The target is a bacterial protein of the DUF2835 family, or possibly one domain of it. The binder, an antibody Fv, meets it at a site made of two helical stretches and an adjoining loop.

Target sequence: MKEFEFSLKIKPDAWLEYYRSPQSTVVATTVHGKRVRFSARHLVPHVTRDGILGTFVLTIDYNNDFVSLMRKR

Starting design: VH: EVQLLESGGGLVQPGGSLRLSCAASGLNDILDYYTWVRQAPGKGLEWVSGIIDLGSRTYYADSVKGRFTISRDNSKNTLYLQMNSLRAEDTAVYYCAKISPRDGNRVYWGQGTLVTVSS VL: DIQMTQSPSSLSASVGDRVTITCRSSQGIDKYLAWYQQKPEKAPQSLIYAASRLHSGVPSRFSGSGSGTDFTLTISNLQPEDFATYYCQQVTLGTQTFGGGTKVEIK

Co-folded model of the target and the binder:
Amino acid sequence: MKEFEFSLKIKPDAWLEYYRSPQSTVVATTVHGKRVRFSARHLVPHVTRDGILGTFVLTIDYNNDFVSLMRKR
Amino acid sequence: EVQLLESGGGLVQPGGSLRLSCAASGLNDILDYYTWVRQAPGKGLEWVSGIIDLGSRTYYADSVKGRFTISRDNSKNTLYLQMNSLRAEDTAVYYCAKISPRDGNRVYWGQGTLVTVSS
Amino acid sequence: DIQMTQSPSSLSASVGDRVTITCRSSQGIDKYLAWYQQKPEKAPQSLIYAASRLHSGVPSRFSGSGSGTDFTLTISNLQPEDFATYYCQQVTLGTQTFGGGTKVEIK
Repeated sequence: MKEFEFSLKIKPDAWLEYYRSPQSTVVATTVHGKRVRFSARHLVPHVTRDGILGTFVLTIDYNNDFVSLMRKR
Repeated sequence: EVQLLESGGGLVQPGGSLRLSCAASGLNDILDYYTWVRQAPGKGLEWVSGIIDLGSRTYYADSVKGRFTISRDNSKNTLYLQMNSLRAEDTAVYYCAKISPRDGNRVYWGQGTLVTVSS
Repeated sequence: DIQMTQSPSSLSASVGDRVTITCRSSQGIDKYLAWYQQKPEKAPQSLIYAASRLHSGVPSRFSGSGSGTDFTLTISNLQPEDFATYYCQQVTLGTQTFGGGTKVEIK
């Protein structure tokens, strides 16, 4: 398993545009400076009226397939 | 369980107005997408309009823009479709539907209400 | 707008057959695709959500596959109650579109 930690600040309208788009991909920069890319659909559980604001951990398997996206804080 | 029940259909003359209602059960989520879908006699399904609470966004098919208005009353958990300047081609069964992104994008359907636009 | 092309528009089949219905979108829609069954004078009923997941109570002889632009609904071991019209729908938020429908008739 690989883990990537990053912070996101996505306003409601911006997230709706990502989610509405067929190529709904988020690019985030980890705390170590690495860029990661994943589907905006994995953020659906974390959306609030203020959009998405927080620190998250993305977990992928050895085939680079999505495992989980969890709020850290 | 999610239940959707439409009402307000009927017979109306061209140029007239009608308001449809859809009573929804269950909790509302900010990502739930409520829609109206219609089916003219002998025809396929046609999406008409949608509304999402997050960002207060509404969307319309080109065929109804400027004539129809979708709205929702959260206190009554009720979806509305105000239909103005009705035309014969608006004759259809109108369905209420709900897409629930936090429920895996499951889609829930009502039973439909008939709108007939005729002289 | 995203165009949804569904084929065939109709087919004839016998009980026990395996039938395949395809739906193609004009743009990538990831897995934001649903399949519905509709019998005459009834509301549509949900079969498949997220391109491949069975809705509650749907028999396992129904299956969906695909991602991006090309999607397939398969009915294995066709039963008498499966003779109906089937629709796909792209369910991205915003504007939405249905396929033209596929009528499955008894041979």

Every structure and binding effect described here is a computed prediction, not a laboratory measurement. Binder residues carry H: for the heavy chain or L: for the light, and target residues have no prefix. Numbering is sequential along each chain.

The site runs from Pro12 to Arg20 and from Arg41 to Arg49. It mixes hydrophobic side chains, including Trp15, Leu16, Val44 and Val47, with charged ones.

## Round 1: L:Gln96

The L:glutamine 96 to asparagine variant is predicted to bind more tightly than the starting design. Neither amide holds a steady contact with the target. Elsewhere, H:Arg57 gains contact with Leu16, H:Arg102 with Val44 and L:Thr92 with Pro22, so the benefit may be indirect. The mutation is kept.

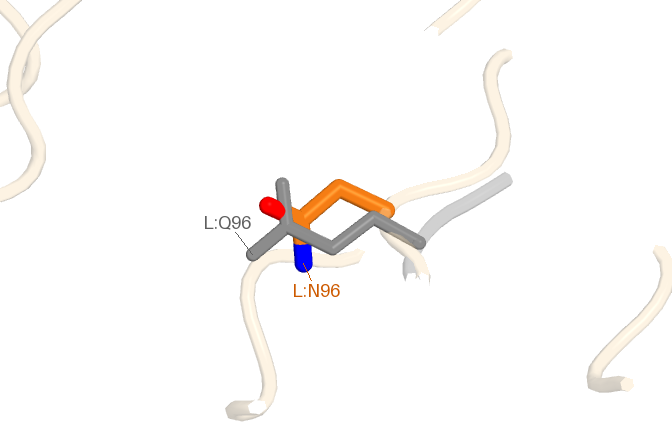
L:glutamine 96 to asparagine, with no target residue near enough to draw; close-ups show old side chains gray, new ones orange and target residues blue. In every panel, a dashed line is a polar contact in that particular model; a bond that most other predictions lack is treated as absent in the text.

## Round 2: H:Asp53 and H:Pro101

For this binder, H:aspartate 53 to glutamate together with H:proline 101 to isoleucine is predicted to help binding. The longer acid preserves the salt bridge to Arg49. Proline only grazes Tyr19 and Val44, whereas isoleucine settles against both, although L:Thr92 leaves Pro22. Better hydrophobic packing is a plausible cause, but the mutations are not separated. Both are carried forward.

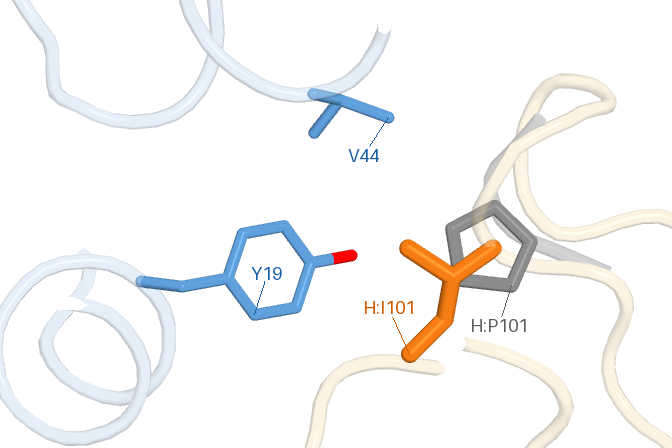
H:proline 101 to isoleucine, with Tyr19 and Val44.

## Round 3: H:Tyr59, H:Ser100 and L:Thr92

With H:tyrosine 59 to tryptophan, H:serine 100 to alanine and L:threonine 92 to isoleucine, predicted binding improves. Tryptophan lies against Arg20 as tyrosine does, offering a broader aromatic face. Neither residue at H:100 engages the target, and L:Ile92 just brushes Arg20. L:Leu93 gives up Leu16 but gains a backbone hydrogen bond with Arg20, while H:Arg57 comes near that same positive charge. The gain may arise around Arg20, though no single mutation can claim it. All three are kept.

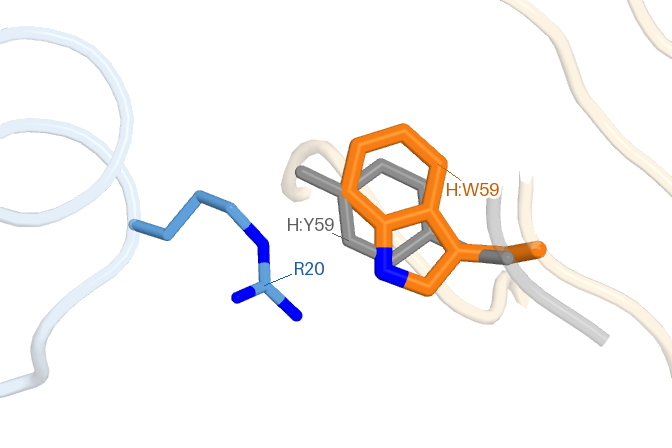
H:tyrosine 59 to tryptophan, with Arg20.

## Round 4: H:Leu54, H:Arg57 and H:Arg102

Combining H:leucine 54 to isoleucine, H:arginine 57 to tyrosine and H:arginine 102 to asparagine gives a large predicted loss relative to the best design so far. Isoleucine retains Pro12 and Leu16 but misses Trp15 and Arg49. Tyrosine rests against Asp13 and Leu16, removing the like-charge approach to Arg20 but also the salt bridge to Glu17. Asparagine still touches Val44, without arginine's hydrogen bonds to the Val44 and Val47 backbone. Any of these losses could matter, and the set is discarded.

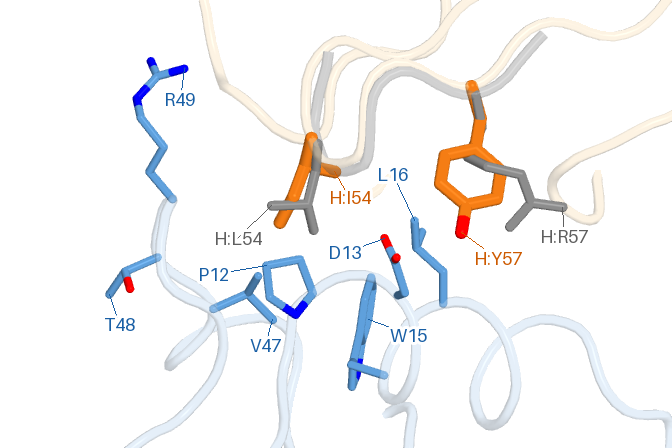
H:leucine 54 to isoleucine and H:arginine 57 to tyrosine, with target residues including Pro12, Asp13, Trp15, Leu16 and Arg49.

## Round 5: H:Leu31

The H:leucine 31 to lysine variant is predicted to bind far less tightly than the best design so far. Leucine sits against Trp15 and Val47, while lysine trades Trp15 for Val44. H:Arg102 loses its hold on Val44, and H:Leu54 parts from Arg49. A charge probably suits this hydrophobic patch poorly and unsettles its neighbors. Leucine stays.

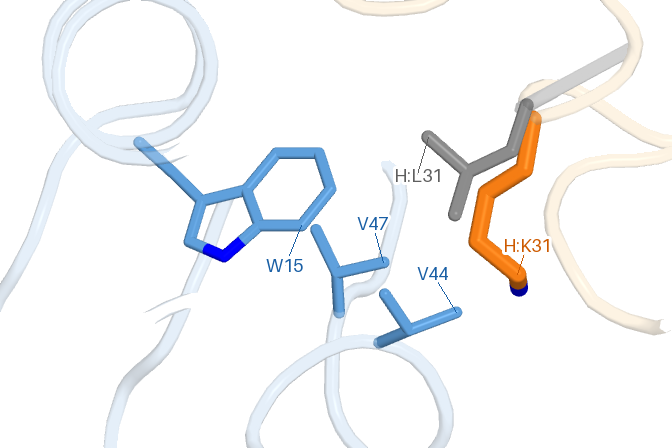
H:leucine 31 to lysine, with Trp15, Val44 and Val47.

## Round 6: L:Tyr32

For this binder, L:tyrosine 32 to methionine is neutral in predicted binding. Methionine keeps tyrosine's contact with Arg41 and adds Tyr19. L:Ile92 closes on Arg20, while H:Ile30 slips from Val47. The aromatic ring appears dispensable, but replacing it brings no advantage, so tyrosine remains.

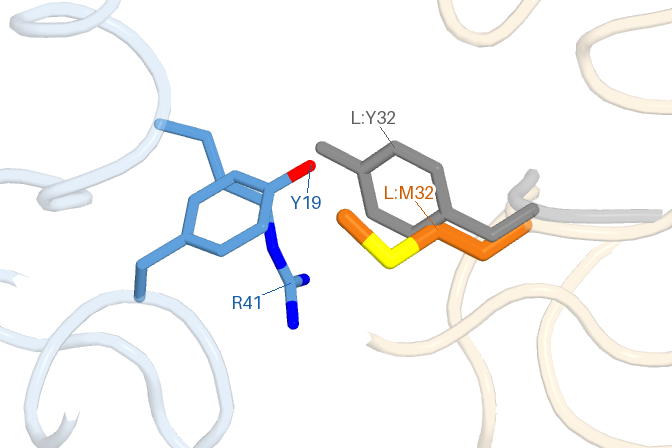
L:tyrosine 32 to methionine, with Tyr19 and Arg41.

## Round 7: H:Leu31 and L:Ile92

With H:leucine 31 to phenylalanine and L:isoleucine 92 to lysine, predicted binding weakens sharply. Phenylalanine adds Tyr19 and Val44 to leucine's partners. Lysine, replacing a glancing contact, lies along Arg20 and hydrogen bonds to Ser24 and the backbone of Arg20 and Ser21. However, H:Ile30 loses Val47, H:Ile101 loses Val44 and L:Tyr32 loses Arg41. The ring may crowd its neighbors, or lysine may be unwelcome beside Arg20. Neither is kept.

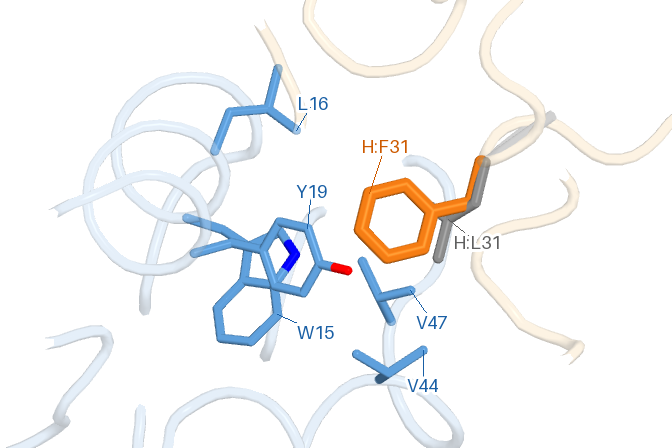
H:leucine 31 to phenylalanine, with Trp15, Leu16, Tyr19, Val44 and Val47.

## Round 8: H:Ile30, H:Gly55 and L:Tyr32

The variant carrying H:isoleucine 30 to phenylalanine, H:glycine 55 to alanine and L:tyrosine 32 to methionine reaches predicted parity with the best design so far. Phenylalanine covers Val47, Thr48 and Arg49 as isoleucine does. Alanine meets Pro12 and Asp13, where glycine only skims Asp13 and Leu16. Methionine shifts from Arg41 to Tyr19. These surfaces seem accommodating, though opposing effects could cancel. None is adopted.

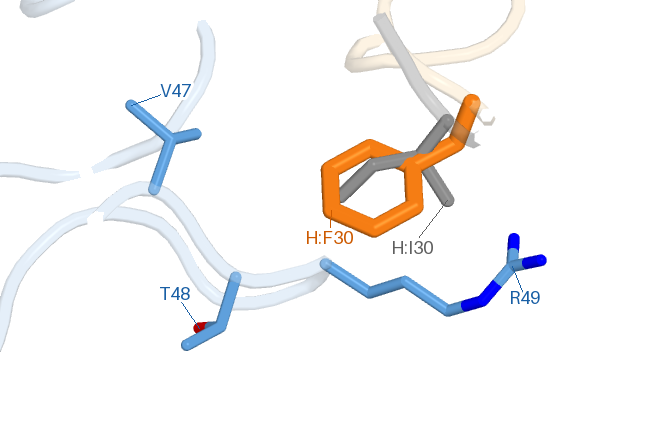
H:isoleucine 30 to phenylalanine, with Val47, Thr48 and Arg49.

## Round 9: H:Glu53, H:Gly55 and L:Tyr32

A variant with H:glutamate 53 to aspartate, H:glycine 55 to asparagine and L:tyrosine 32 to glycine is predicted to bind about as tightly as the best design so far. The shorter acid now scarcely reaches Arg49, and L:Gly32 gives up the contact with Arg41. Asparagine adds a hydrogen bond to Asp13, and H:Arg102 gains one to the Pro45 backbone. H:Ile52 and H:Trp59 take over Leu16 from H:Leu54. Gains may offset losses, and the design stays unchanged.

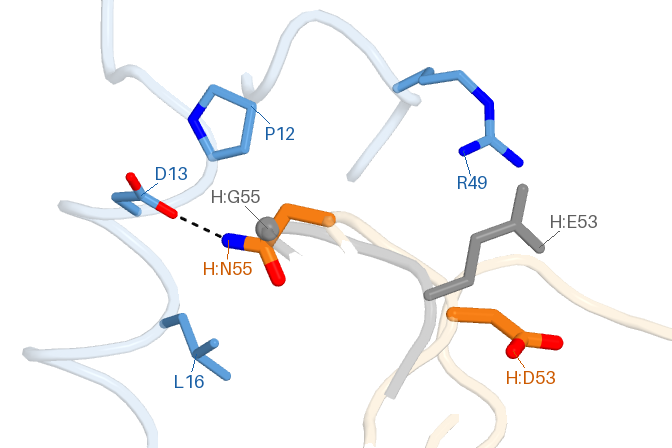
H:glycine 55 to asparagine and H:glutamate 53 to aspartate, with Pro12, Asp13, Leu16 and Arg49.

## Round 10: L:Asp30, L:Tyr32 and L:Leu93

For this binder, the combination of L:aspartate 30 to tyrosine, L:tyrosine 32 to arginine and L:leucine 93 to tyrosine is predicted to hinder binding. L:Tyr30 touches Arg41 but cannot replace the salt bridge. L:Arg32 leaves Arg41 for Tyr19, hydrogen bonding to its backbone. L:Tyr93 keeps Tyr19 and Arg20 and adds Leu16, but the backbone hydrogen bond moves from Arg20 to Leu16. H:Trp59 also loses Arg20. Added positive charge near Arg41, or crowding around Arg20, could be responsible. The set is dropped.

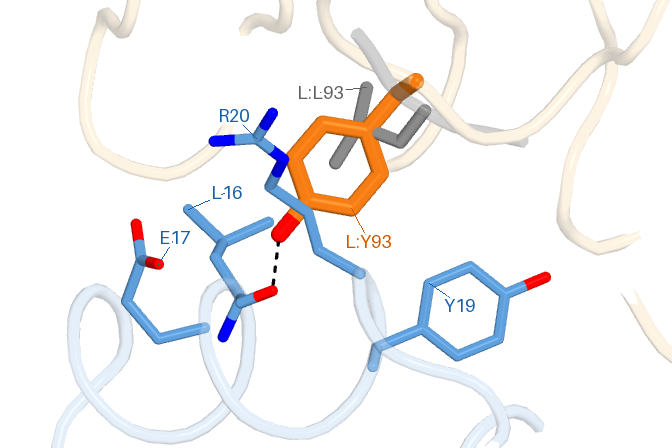
L:leucine 93 to tyrosine, with Leu16, Glu17, Tyr19 and Arg20.

## Round 11: H:Ile30, H:Trp59 and H:Ile101

With H:isoleucine 30 to phenylalanine, H:tryptophan 59 to tyrosine and H:isoleucine 101 to leucine, predicted binding weakens. Both new rings preserve their predecessors' partners, and H:Arg57 gains a salt bridge to Asp13. Leucine, however, holds Tyr19 without Val44. Because H:Phe30 is tolerated in round 8, the smaller ring at H:59 and the altered branching at H:101 are likelier causes. None is retained.

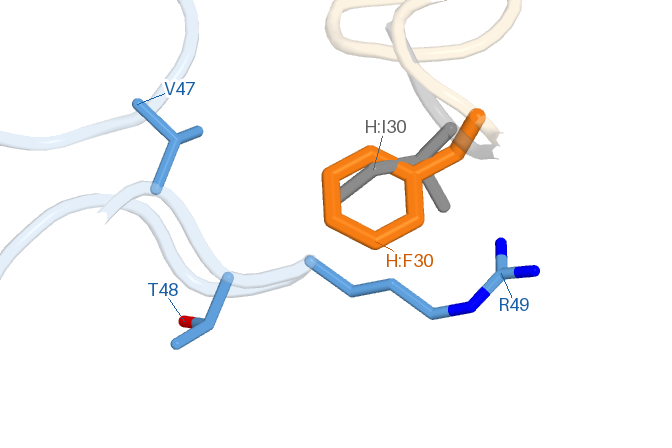
H:isoleucine 30 to phenylalanine, with Val47, Thr48 and Arg49.

## Round 12: H:Ile30

For the H:isoleucine 30 to aspartate variant, the predicted result is a loss relative to the best design so far. Aspartate touches Arg49 and hydrogen bonds to its backbone, but abandons Val47 and Thr48. The H:Glu53 salt bridge also breaks, and H:Leu54 leaves Trp15. Even beside an arginine, this position seems to favor hydrophobic coverage over an acid. Isoleucine stays.

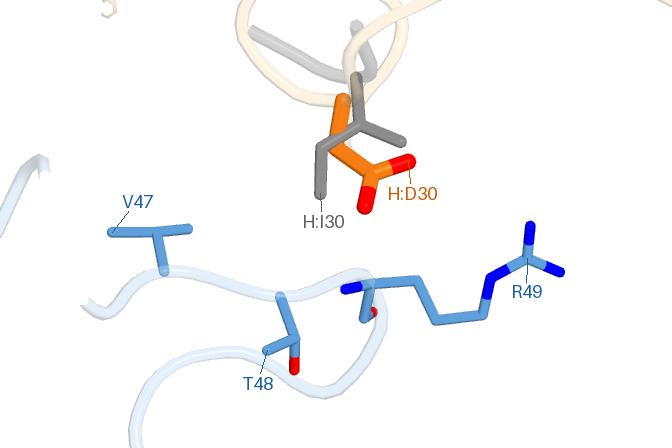
H:isoleucine 30 to aspartate, with Val47, Thr48 and Arg49.

## Round 13: H:Ile52 and H:Ile101

The variant with H:isoleucine 52 to threonine and H:isoleucine 101 to arginine is predicted to bind far less tightly than the best design so far. Beforehand, H:Ile52 grazes Leu16 and H:Ile101 rests against Tyr19 and Val44. The new complex cannot be modelled reliably, so its contacts offer no explanation. A long, charged side chain may be incompatible with the Tyr19 and Val44 surface, but threonine could contribute too. Both are rejected.

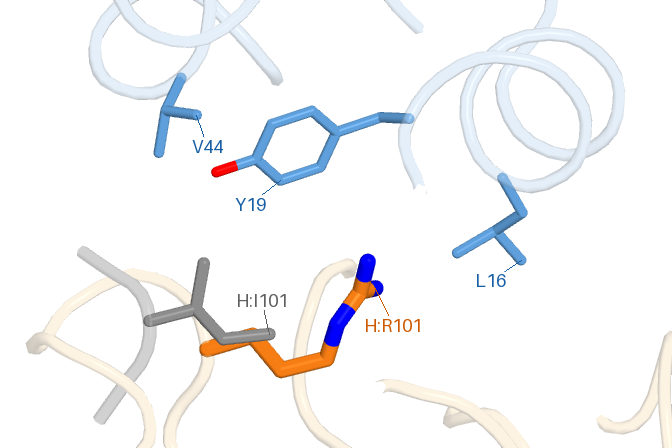
H:isoleucine 101 to arginine, with Leu16, Tyr19 and Val44.

## Round 14: H:Gly55

For this binder, H:glycine 55 to leucine leaves predicted binding about the same. Leucine lies against Pro12 and Asp13, replacing glycine's faint contact with Asp13 and Leu16. Together with the alanine and asparagine variants, this suggests spare room that earns little when filled. Glycine remains.

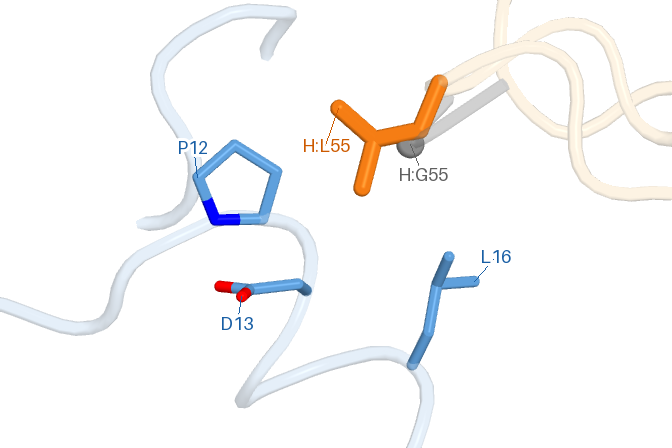
H:glycine 55 to leucine, with Pro12, Asp13 and Leu16.

## Round 15: L:Asn96

With L:asparagine 96 to proline, predicted binding holds steady. Neither residue steadily touches the target. The L:Asp30 salt bridge to Arg41, the L:Leu93 hydrogen bond with Arg20 and the H:Ile30 contact with Val47 all disappear, so the contacts do not explain the even result. Asparagine stays.

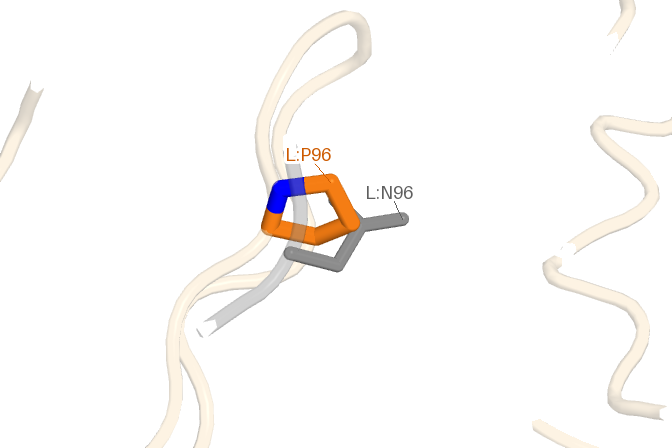
L:asparagine 96 to proline, with no target residue near enough to draw.

## What the target favors

The best design overall comes from round 3 and carries H:Glu53, H:Trp59, H:Ala100, H:Ile101, L:Ile92 and L:Asn96. Its interface is modelled with confidence, and it is predicted to bind far more tightly than the starting design.

Final design: VH: EVQLLESGGGLVQPGGSLRLSCAASGLNDILDYYTWVRQAPGKGLEWVSGIIELGSRTWYADSVKGRFTISRDNSKNTLYLQMNSLRAEDTAVYYCAKIAIRDGNRVYWGQGTLVTVSS VL: DIQMTQSPSSLSASVGDRVTITCRSSQGIDKYLAWYQQKPEKAPQSLIYAASRLHSGVPSRFSGSGSGTDFTLTISNLQPEDFATYYCQQVILGTNTFGGGTKVEIK

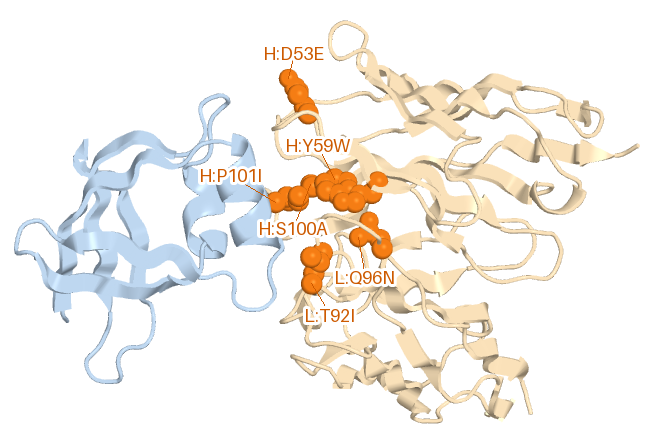
The final complex, with the target pale blue, the binder pale orange and side chains that differ from the start as orange spheres.

The predictions favor closely fitted hydrophobic side chains: H:Leu31 against Trp15 and Val47, H:Ile30 along Val47 to Arg49, H:Leu54 across Pro12, Trp15 and Leu16, and H:Ile101 between Tyr19 and Val44. H:Trp59 and L:Leu93 flank Arg20. Evidence is most direct at H:30 and H:31, since the others change only in combination.

Around these, the favored design places acids at H:53 and L:30, facing Arg49 and Arg41, and H:Arg57 opposite Glu17. H:Arg102 hydrogen bonds to the Val44 and Val47 backbone, and H:Asn105 to Tyr19. H:55 and L:32 tolerate varied side chains, and L:96 does better with asparagine or proline than with glutamine.

The predictions argue against an acid at H:30, lysine at H:31 and, less certainly, extra bulk at H:31 or arginine at H:101. They also disfavor new contacts that come at the expense of the existing hydrophobic fit.